The chemical problem at this site is how to cover a surface that mixes charged, polar and greasy side chains. The target is a plasmid maintenance system killer protein from Bacteroidaceae. It presents arginines, lysines and an aspartate beside leucines and a tyrosine, and a binder has to replace the water it strips from the polar groups while fitting against the rest. Every structure here is computed, and every verdict on binding comes from a prediction of the interface, not from a measurement.

The target sequence is: MEVVFEKEYLRAMYETGQCADKKHRYQPAIIRKYIQTINLMRKLHNVMGLCQYNSLRYEKLKGDKAGLSSVRVNDQYRIEFKEYTEDGETIATICNIVDLSNHYK

The starting design, a helical minibinder of 87 residues, is: QDFDYAEPEDLSDEQADALVDRMIEFFGSPAEALKEFDELMPDPNDAELLAHLLGDPFRKAGGRLFERNGPRIRARLRRRAEEEAAQ

The predicted pose of the binder on its target:
Amino acid sequence: MEVVFEKEYLRAMYETGQCADKKHRYQPAIIRKYIQTINLMRKLHNVMGLCQYNSLRYEKLKGDKAGLSSVRVNDQYRIEFKEYTEDGETIATICNIVDLSNHYK
Amino acid sequence: QDFDYAEPEDLSDEQADALVDRMIEFFGSPAEALKEFDELMPDPNDAELLAHLLGDPFRKAGGRLFERNGPRIRARLRRRAEEEAAQ
């Protein structure tokens, strides 16, 4: 499916393997998992494919983050994204990456 | 002899060491690699995810690589983690 990025530092991190944003310091292993998790998402046909991997813990967020979905990177980090369904489809095929979020916020 | 990854058979010692080295590099340390291995391997679909995360040639071999060779891989990861902790 298609993956796009809401913020420049998220795109740059995926494309270069480095984060230049001073407010977001990620260990290299976290960046590697972020990149490879996005590569997996791009290979799936739609968001339902995420459900196949129990360890991804794909879920729709609630409360203050309603409208976002997430997949796990590790015990501390998850990828948060918006889903878009193309015309004539019932299942989302586009993910817009919003944040690589620390669970402790 | 030349098509080991096309048939997920027993890894040679050299191949097992290379796989373990890749896991340690990818996850950042022997302890983290062992932790991630134990979190993923109970589920065949997560074993396939692990193969994907590591990239080729392991991605092409698939999750059966870990199902077939899991105990040998885990033993190597555990030994490497113990050696690091003893330093």
């Amino acid at each position: 499916m298609e993956v796009v990025f809401e913020k420049e530092y998220l795109r740059a991190m995926y494309e270069t393997g480095q984060c230049a944003d001073k407010k977001h310091r990620y260990q290299p292993a976290i960046i590697r998992k972020y990149i490879q998790t996005i590569n997996l998402m791009r290979k799936l046909h739609n968001v339902m494919g995420l459900c196949q991997y129990n360890s991804l813990r794909y879920e729709k967020l609630k409360g203050d983050k309603a409208g976002l979905s997430s997949v796990r990177v590790n015990d501390q980090y998850r990828i948060e994204f918006k889903e878009y369904t193309e015309d004539g489809e019932t299942i989302a095929t586009i993910c817009n990456i919003v944040d690589l979020s620390n669970h402790y916020k | 002899q030349d098509f080991d990854y096309a048939e997920p058979e027993d890894l040679s010692d050299e191949q097992a060491d290379a796989l373990v080295d890749r896991m340690i590099e990818f996850f950042g340390s022997p302890a983290e690699a062992l932790k991630e291995f134990d979190e993923l391997m109970p589920d065949p679909n997560d074993a396939e995810l692990l193969a994907h995360l590591l990239g080729d040639p392991f991605r092409k071999a698939g999750g059966r690589l870990f199902e077939r060779n899991g105990p040998r891989i885990r033993a190597r990861l555990r030994r490497r983690a113990e050696e690091e902790a003893a330093q």

Each mutant is built on the current lead, initially this design, and compared with it. All changes are in the binder.

Changing asparagine 45 to tryptophan and aspartate 46 to asparagine puts the first mutant far behind in the prediction. In the lead, both residues sit in helix 3 and bond to a target backbone stretch: Asn45 to Gln52, and Asp46 to Asn54 and Ser55, including the serine's side chain. A carboxylate is well suited to accepting such hydrogen bonds. The mutant neutralizes it and adds a bulky neighbour, and no reliable docking remains. Either change could be responsible.

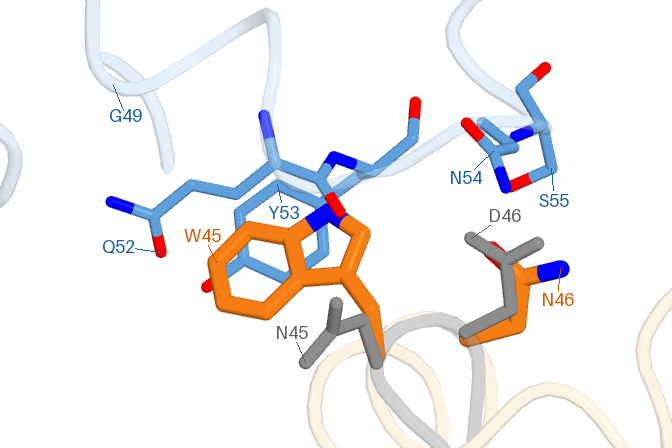
Asparagine 45 to tryptophan and aspartate 46 to asparagine, overlaid on the earlier pose near target Gln52, Asn54 and Ser55, with old side chains gray, new ones orange and target residues blue. Each close-up shows one of several predicted models, with close polar atoms joined by dashes; some don't hold up in repeat predictions, and the text doesn't count them.

Leucine 49 to valine is predicted to destabilize the complex severely. The binder's Leu49, in helix 3, rests against target Tyr53 and Leu56. Valine is also hydrophobic, but it is shorter and less comfortable in a helix. The model can no longer place the binder with confidence, which suggests that this patch needs leucine's reach or shape.

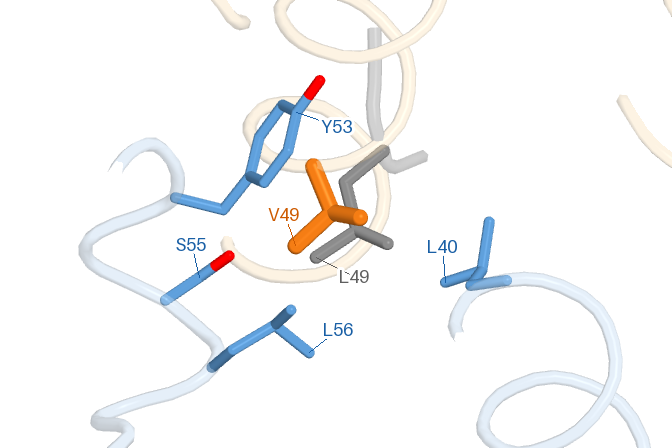
Leucine 49 to valine, with target Leu40, Tyr53, Ser55 and Leu56.

With phenylalanine 26 to tryptophan and histidine 52 to methionine, the design comes out far behind in the prediction. Phe26, in binder helix 1, lies across target Arg32, Lys33 and Gln36, whose long carbon stems can support a ring. His52, in helix 3, packs against target Asn39, Leu40 and Lys43 and bonds to the backbone of Gln36 and Leu40. The mutant enlarges one ring and removes the other, and without a dependable pose their effects cannot be separated.

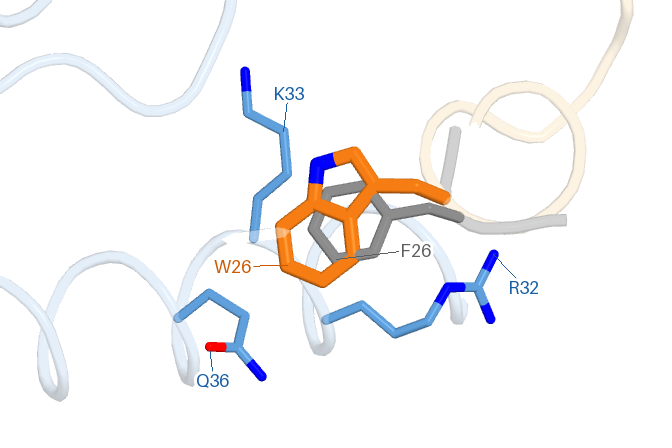
Phenylalanine 26 to tryptophan, laid onto the earlier pose beside target Arg32, Lys33 and Gln36.

Leucine 53 to glycine brings a large predicted loss of stability. The binder's Leu53 contacts target Gln36, and the mutant has no convincing binding mode. Glycine removes that packing and probably also loosens helix 3, which carries much of the interface.

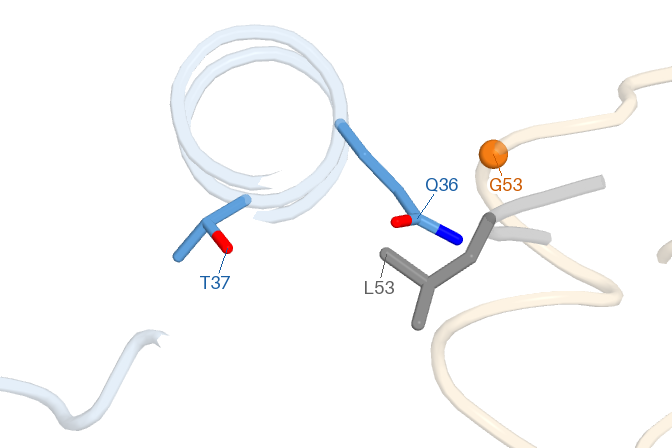
Leucine 53 to glycine, near target Gln36 and Thr37.

Lysine 60 to arginine comes out ahead in the prediction and becomes the current lead. Neither side chain, in binder helix 4, makes a lasting contact with the target, and the charge is unchanged. The contacts do not explain the gain.

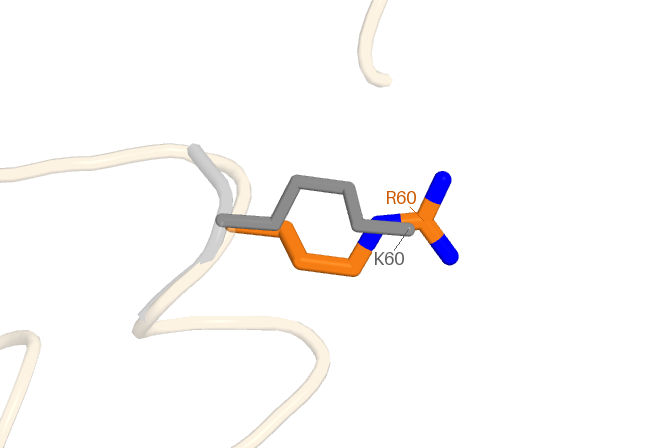
Lysine 60 to arginine, with no target residue close enough to draw.

Aspartate 46 to glutamine, together with histidine 52 to threonine, is predicted to destabilize the complex greatly. The binder's orientation becomes uncertain. Glutamine is longer than aspartate and neutral, so it may fit poorly against target Asn54 and Ser55, while threonine offers target Asn39 and Leu40 much less surface than a ring does. Both explanations remain open.

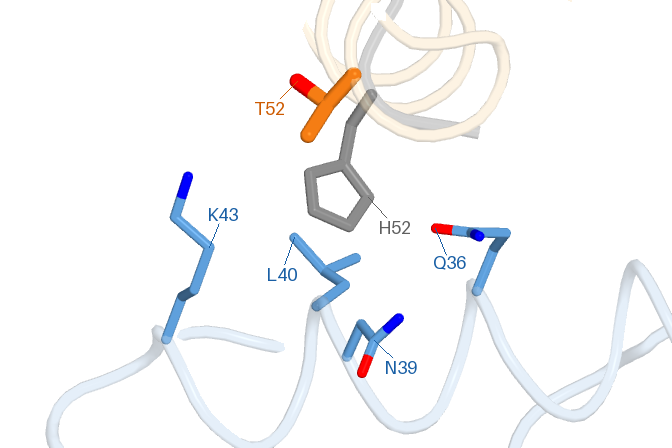
Histidine 52 to threonine, superimposed on the earlier pose by target Gln36, Asn39, Leu40 and Lys43.

The mutant carrying phenylalanine 26 to asparagine and aspartate 46 to serine falls far behind in the prediction. Again there is no trustworthy pose. A small amide is unlikely to cover target Arg32, Lys33 and Gln36 as the ring does, and serine lacks the carboxylate that engages target Asn54 and Ser55. Asp46 has only been replaced alongside other changes, so the case for it is circumstantial.

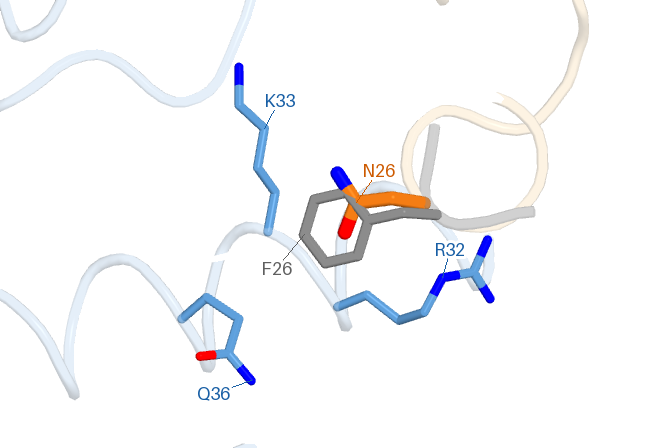
Phenylalanine 26 to asparagine, overlaid on the earlier pose at target Arg32, Lys33 and Gln36.

Combining phenylalanine 26 to tryptophan, phenylalanine 27 to leucine and lysine 35 to glutamate sharply destabilizes the predicted complex. In the lead, both binder phenylalanines touch target Lys33, and Lys35, in helix 2, forms a salt bridge with target Asp75. Reversing that charge would turn attraction into repulsion. It is a plausible cause, but with three changes and no settled docking it cannot be singled out.

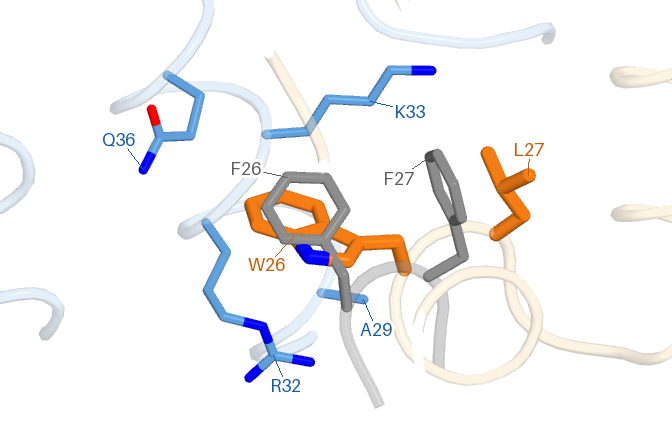
Phenylalanine 26 to tryptophan and phenylalanine 27 to leucine, with target Ala29, Arg32, Lys33 and Gln36.

Arginine 78 to glutamate leaves the design far behind in the prediction. This position in binder helix 5 has no stable target contact before or after, yet the interface shifts. Binder Phe26 loses target Gln36, His52 loses its bond to the backbone of target Leu40, and target Arg72 trades binder Glu39 for Glu36. Binder Asn45 and Asp46 gain some packing. The reversed charge may disturb the binder's own fold, though the contacts give no direct explanation.

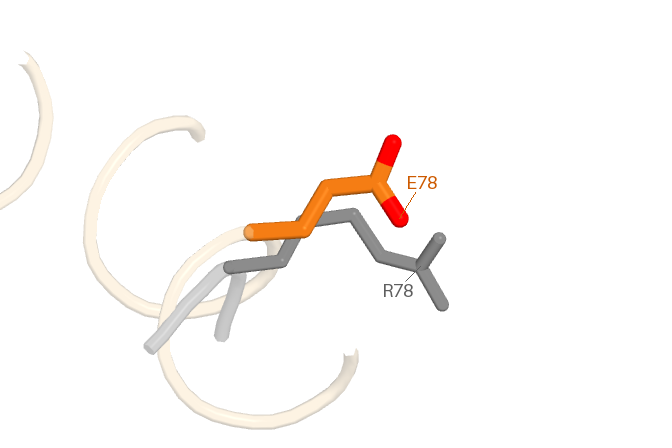
Arginine 78 to glutamate, with no target residue within drawing distance.

Phenylalanine 26 to methionine, glutamate 36 to aspartate and histidine 52 to phenylalanine are together predicted to destabilize the complex heavily. The mutant cannot be docked reliably. Methionine gives up the flat face of the binder's Phe26, aspartate may be too short to keep the salt bridge from helix 2 to target Lys33, and phenylalanine keeps a ring at position 52 without histidine's hydrogen bonds. The result judges only the combination.

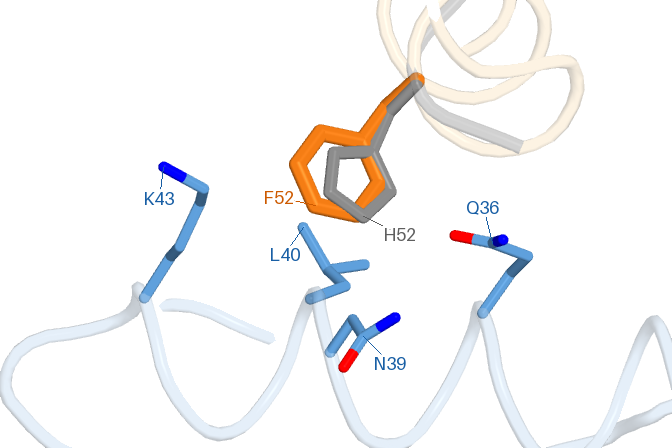
Histidine 52 to phenylalanine, among target Gln36, Asn39, Leu40 and Lys43.

With glutamate 9 to aspartate and phenylalanine 26 to glutamine, the mutant comes out behind in the prediction. Binder position 9 lies in a loop with no persistent target contact. Gln26 keeps its backbone hydrogen bond and packing with target Arg32 but lets go of Lys33 and Gln36, and binder Leu53 also loses target Gln36. Reduced coverage of this target helix is the likelier cause.

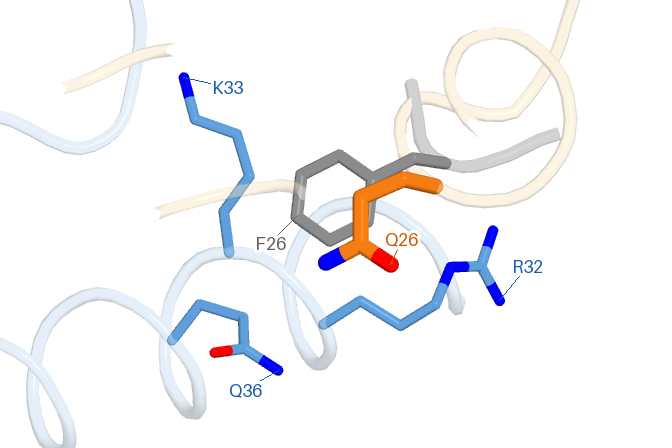
Phenylalanine 26 to glutamine, facing target Arg32, Lys33 and Gln36.

A large predicted destabilization follows from phenylalanine 27 to tyrosine and asparagine 45 to tyrosine. The first adds a hydroxyl to a ring touching target Lys33, and the second replaces the small amide bonded to the backbone of target Gln52. No clear pose emerges. Both mutants with a large aromatic at binder position 45 fare badly, which hints at a poor fit, though each carries another change.

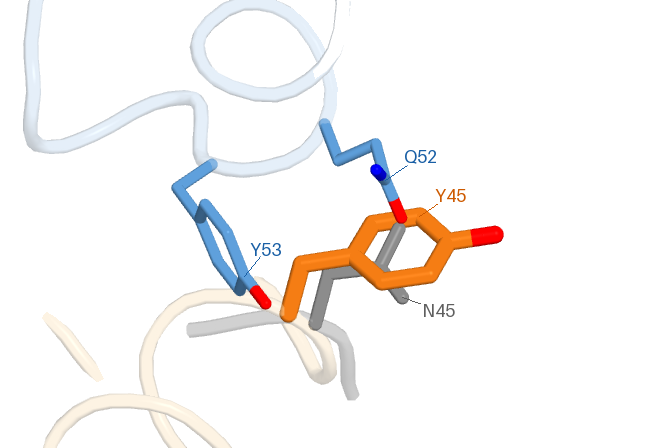
Asparagine 45 to tyrosine, laid onto the earlier pose next to target Gln52 and Tyr53.

Arginine 22 to tyrosine, leucine 40 to methionine and aspartate 56 to glutamate are predicted to stabilize the complex, and all three join Arg60 in the current lead. Binder positions 22 and 56 make no regular target contact, and Met40 only grazes target Ser55, as the leucine did. The differences appear elsewhere. Binder Glu36 takes over the salt bridge to target Arg72 from Glu39 and packs against target Asn74, although it also nears the like-charged Asp75. Binder His52 loses its bond to the backbone of target Gln36. A similar exchange at Arg72 accompanies the Glu78 mutant, so it cannot by itself explain the gain.

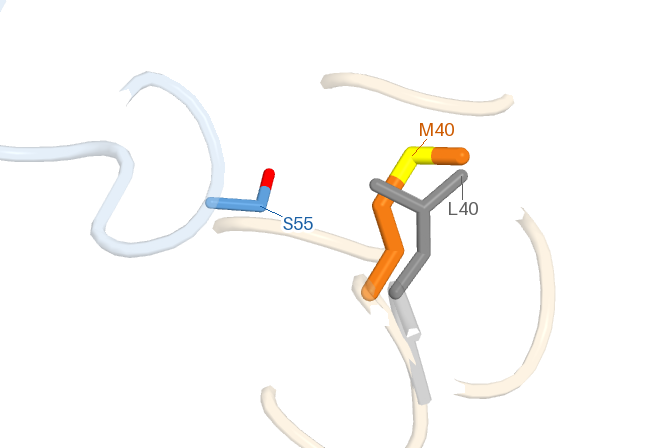
Leucine 40 to methionine, beside target Ser55.

Phenylalanine 26 to leucine with glutamate 32 to aspartate comes out far behind in the prediction. Binder Leu26 touches only target Lys33, losing Gln36 and both the packing and the backbone bond with Arg32. In helix 2, the shorter Asp32 drops the hydrogen bond that Glu32 makes to target Asn74. The salt bridges rearrange too: binder Glu36 loses target Lys33, and Glu39 moves from target Arg57 to Arg72. Both new side chains appear too small for their partners.

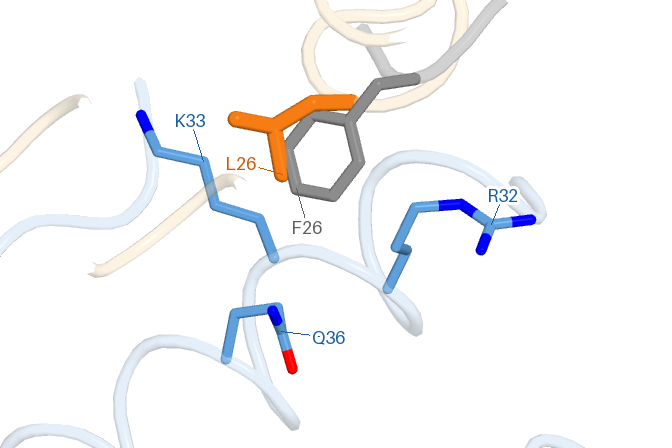
Phenylalanine 26 to leucine, with target Arg32, Lys33 and Gln36.

Pairing phenylalanine 26 to tryptophan with histidine 52 to phenylalanine puts the mutant ahead in the prediction, and it becomes the current lead. Binder Trp26 preserves the contacts with target Arg32, Lys33 and Gln36, including the backbone bond. Phe52 gives up histidine's remaining hydrogen bond but packs against target Asn39 as well as Leu40 and Lys43, and binder Asp46 gains contact with target Tyr53. Broader aromatic packing probably helps, though neither ring can take the credit alone. Each also appears in mutants that fall far behind, so its value seems to depend on the accompanying changes or the background.

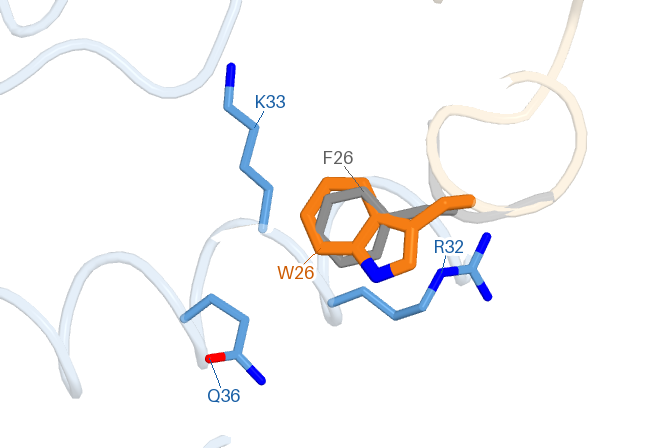
Phenylalanine 26 to tryptophan, against target Arg32, Lys33 and Gln36.

Glycine 28 to isoleucine plus glutamate 36 to methionine is predicted to destabilize the complex substantially. Ile28, in a binder loop, gains packing with target Ala29 and Ile30, but Met36 merely touches target Arg72, where glutamate forms salt bridges with both Arg72 and Lys33. The binder also loses the Trp26 backbone bond to target Arg32, the Glu32 bond to target Asn74 and the Glu39 bridge to target Arg57. The added hydrophobic contact seems a poor exchange for this polar network, and isoleucine may also strain the loop.

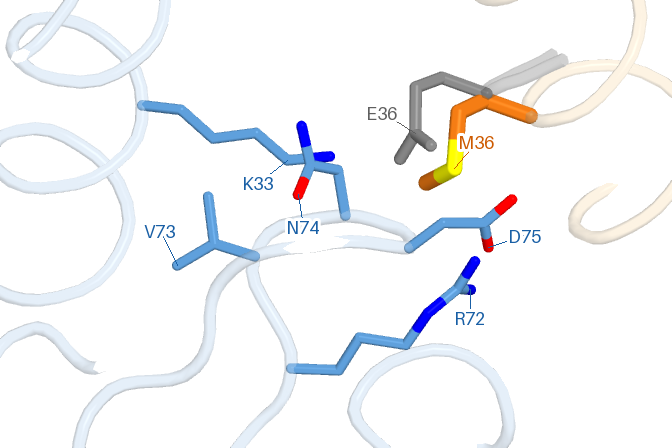
Glutamate 36 to methionine, with target Lys33, Arg72, Asn74 and Asp75.

The best design overall carries Tyr22, Trp26, Met40, Phe52, Glu56 and Arg60. It comes out far ahead of the start in the prediction, with a confidently modelled interface.

Its sequence is: QDFDYAEPEDLSDEQADALVDYMIEWFGSPAEALKEFDEMMPDPNDAELLAFLLGEPFRRAGGRLFERNGPRIRARLRRRAEEEAAQ

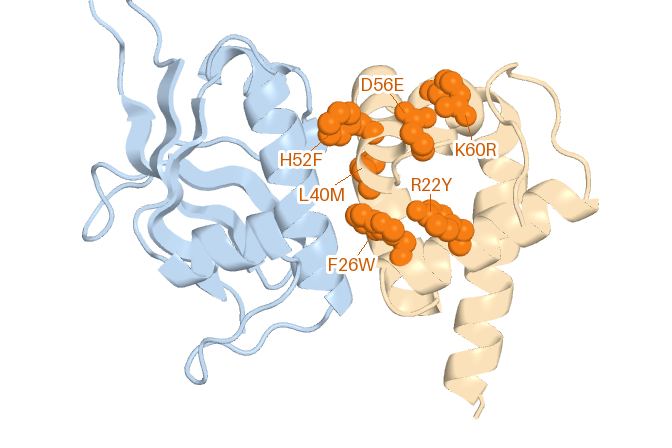
The whole final complex, with the target pale blue, the binder pale orange and side chains that differ from the start as orange spheres.

For this target, the predictions favor two aromatic rings on the binder: one at position 26, spanning target Arg32, Lys33 and Gln36, and one at 52, against target Asn39, Leu40 and Lys43. Tryptophan and phenylalanine are the best pair seen. Between them, binder Leu53 covers target Gln36, while Leu49 meets target Leu40, Tyr53 and Leu56. Shortening either leucine is enough to lose the modelled pose.

Around this packing, and on less direct evidence, the predictions favor keeping the binder's polar partners. Asp43, Asn45 and Asp46 bond to the target loop and helix running from Gln52 to Ser55. Binder Glu36 and Glu39 answer target Lys33, Arg72 and Arg57, binder Lys35 pairs with target Asp75, and binder Glu32 reaches target Asn74. The modelled results argue against non-aromatic residues at binder positions 26 and 52, large rings at 45, and shortening, neutralizing or reversing these charged side chains. They also favor keeping Arg78 over glutamate, even though it lies away from the interface.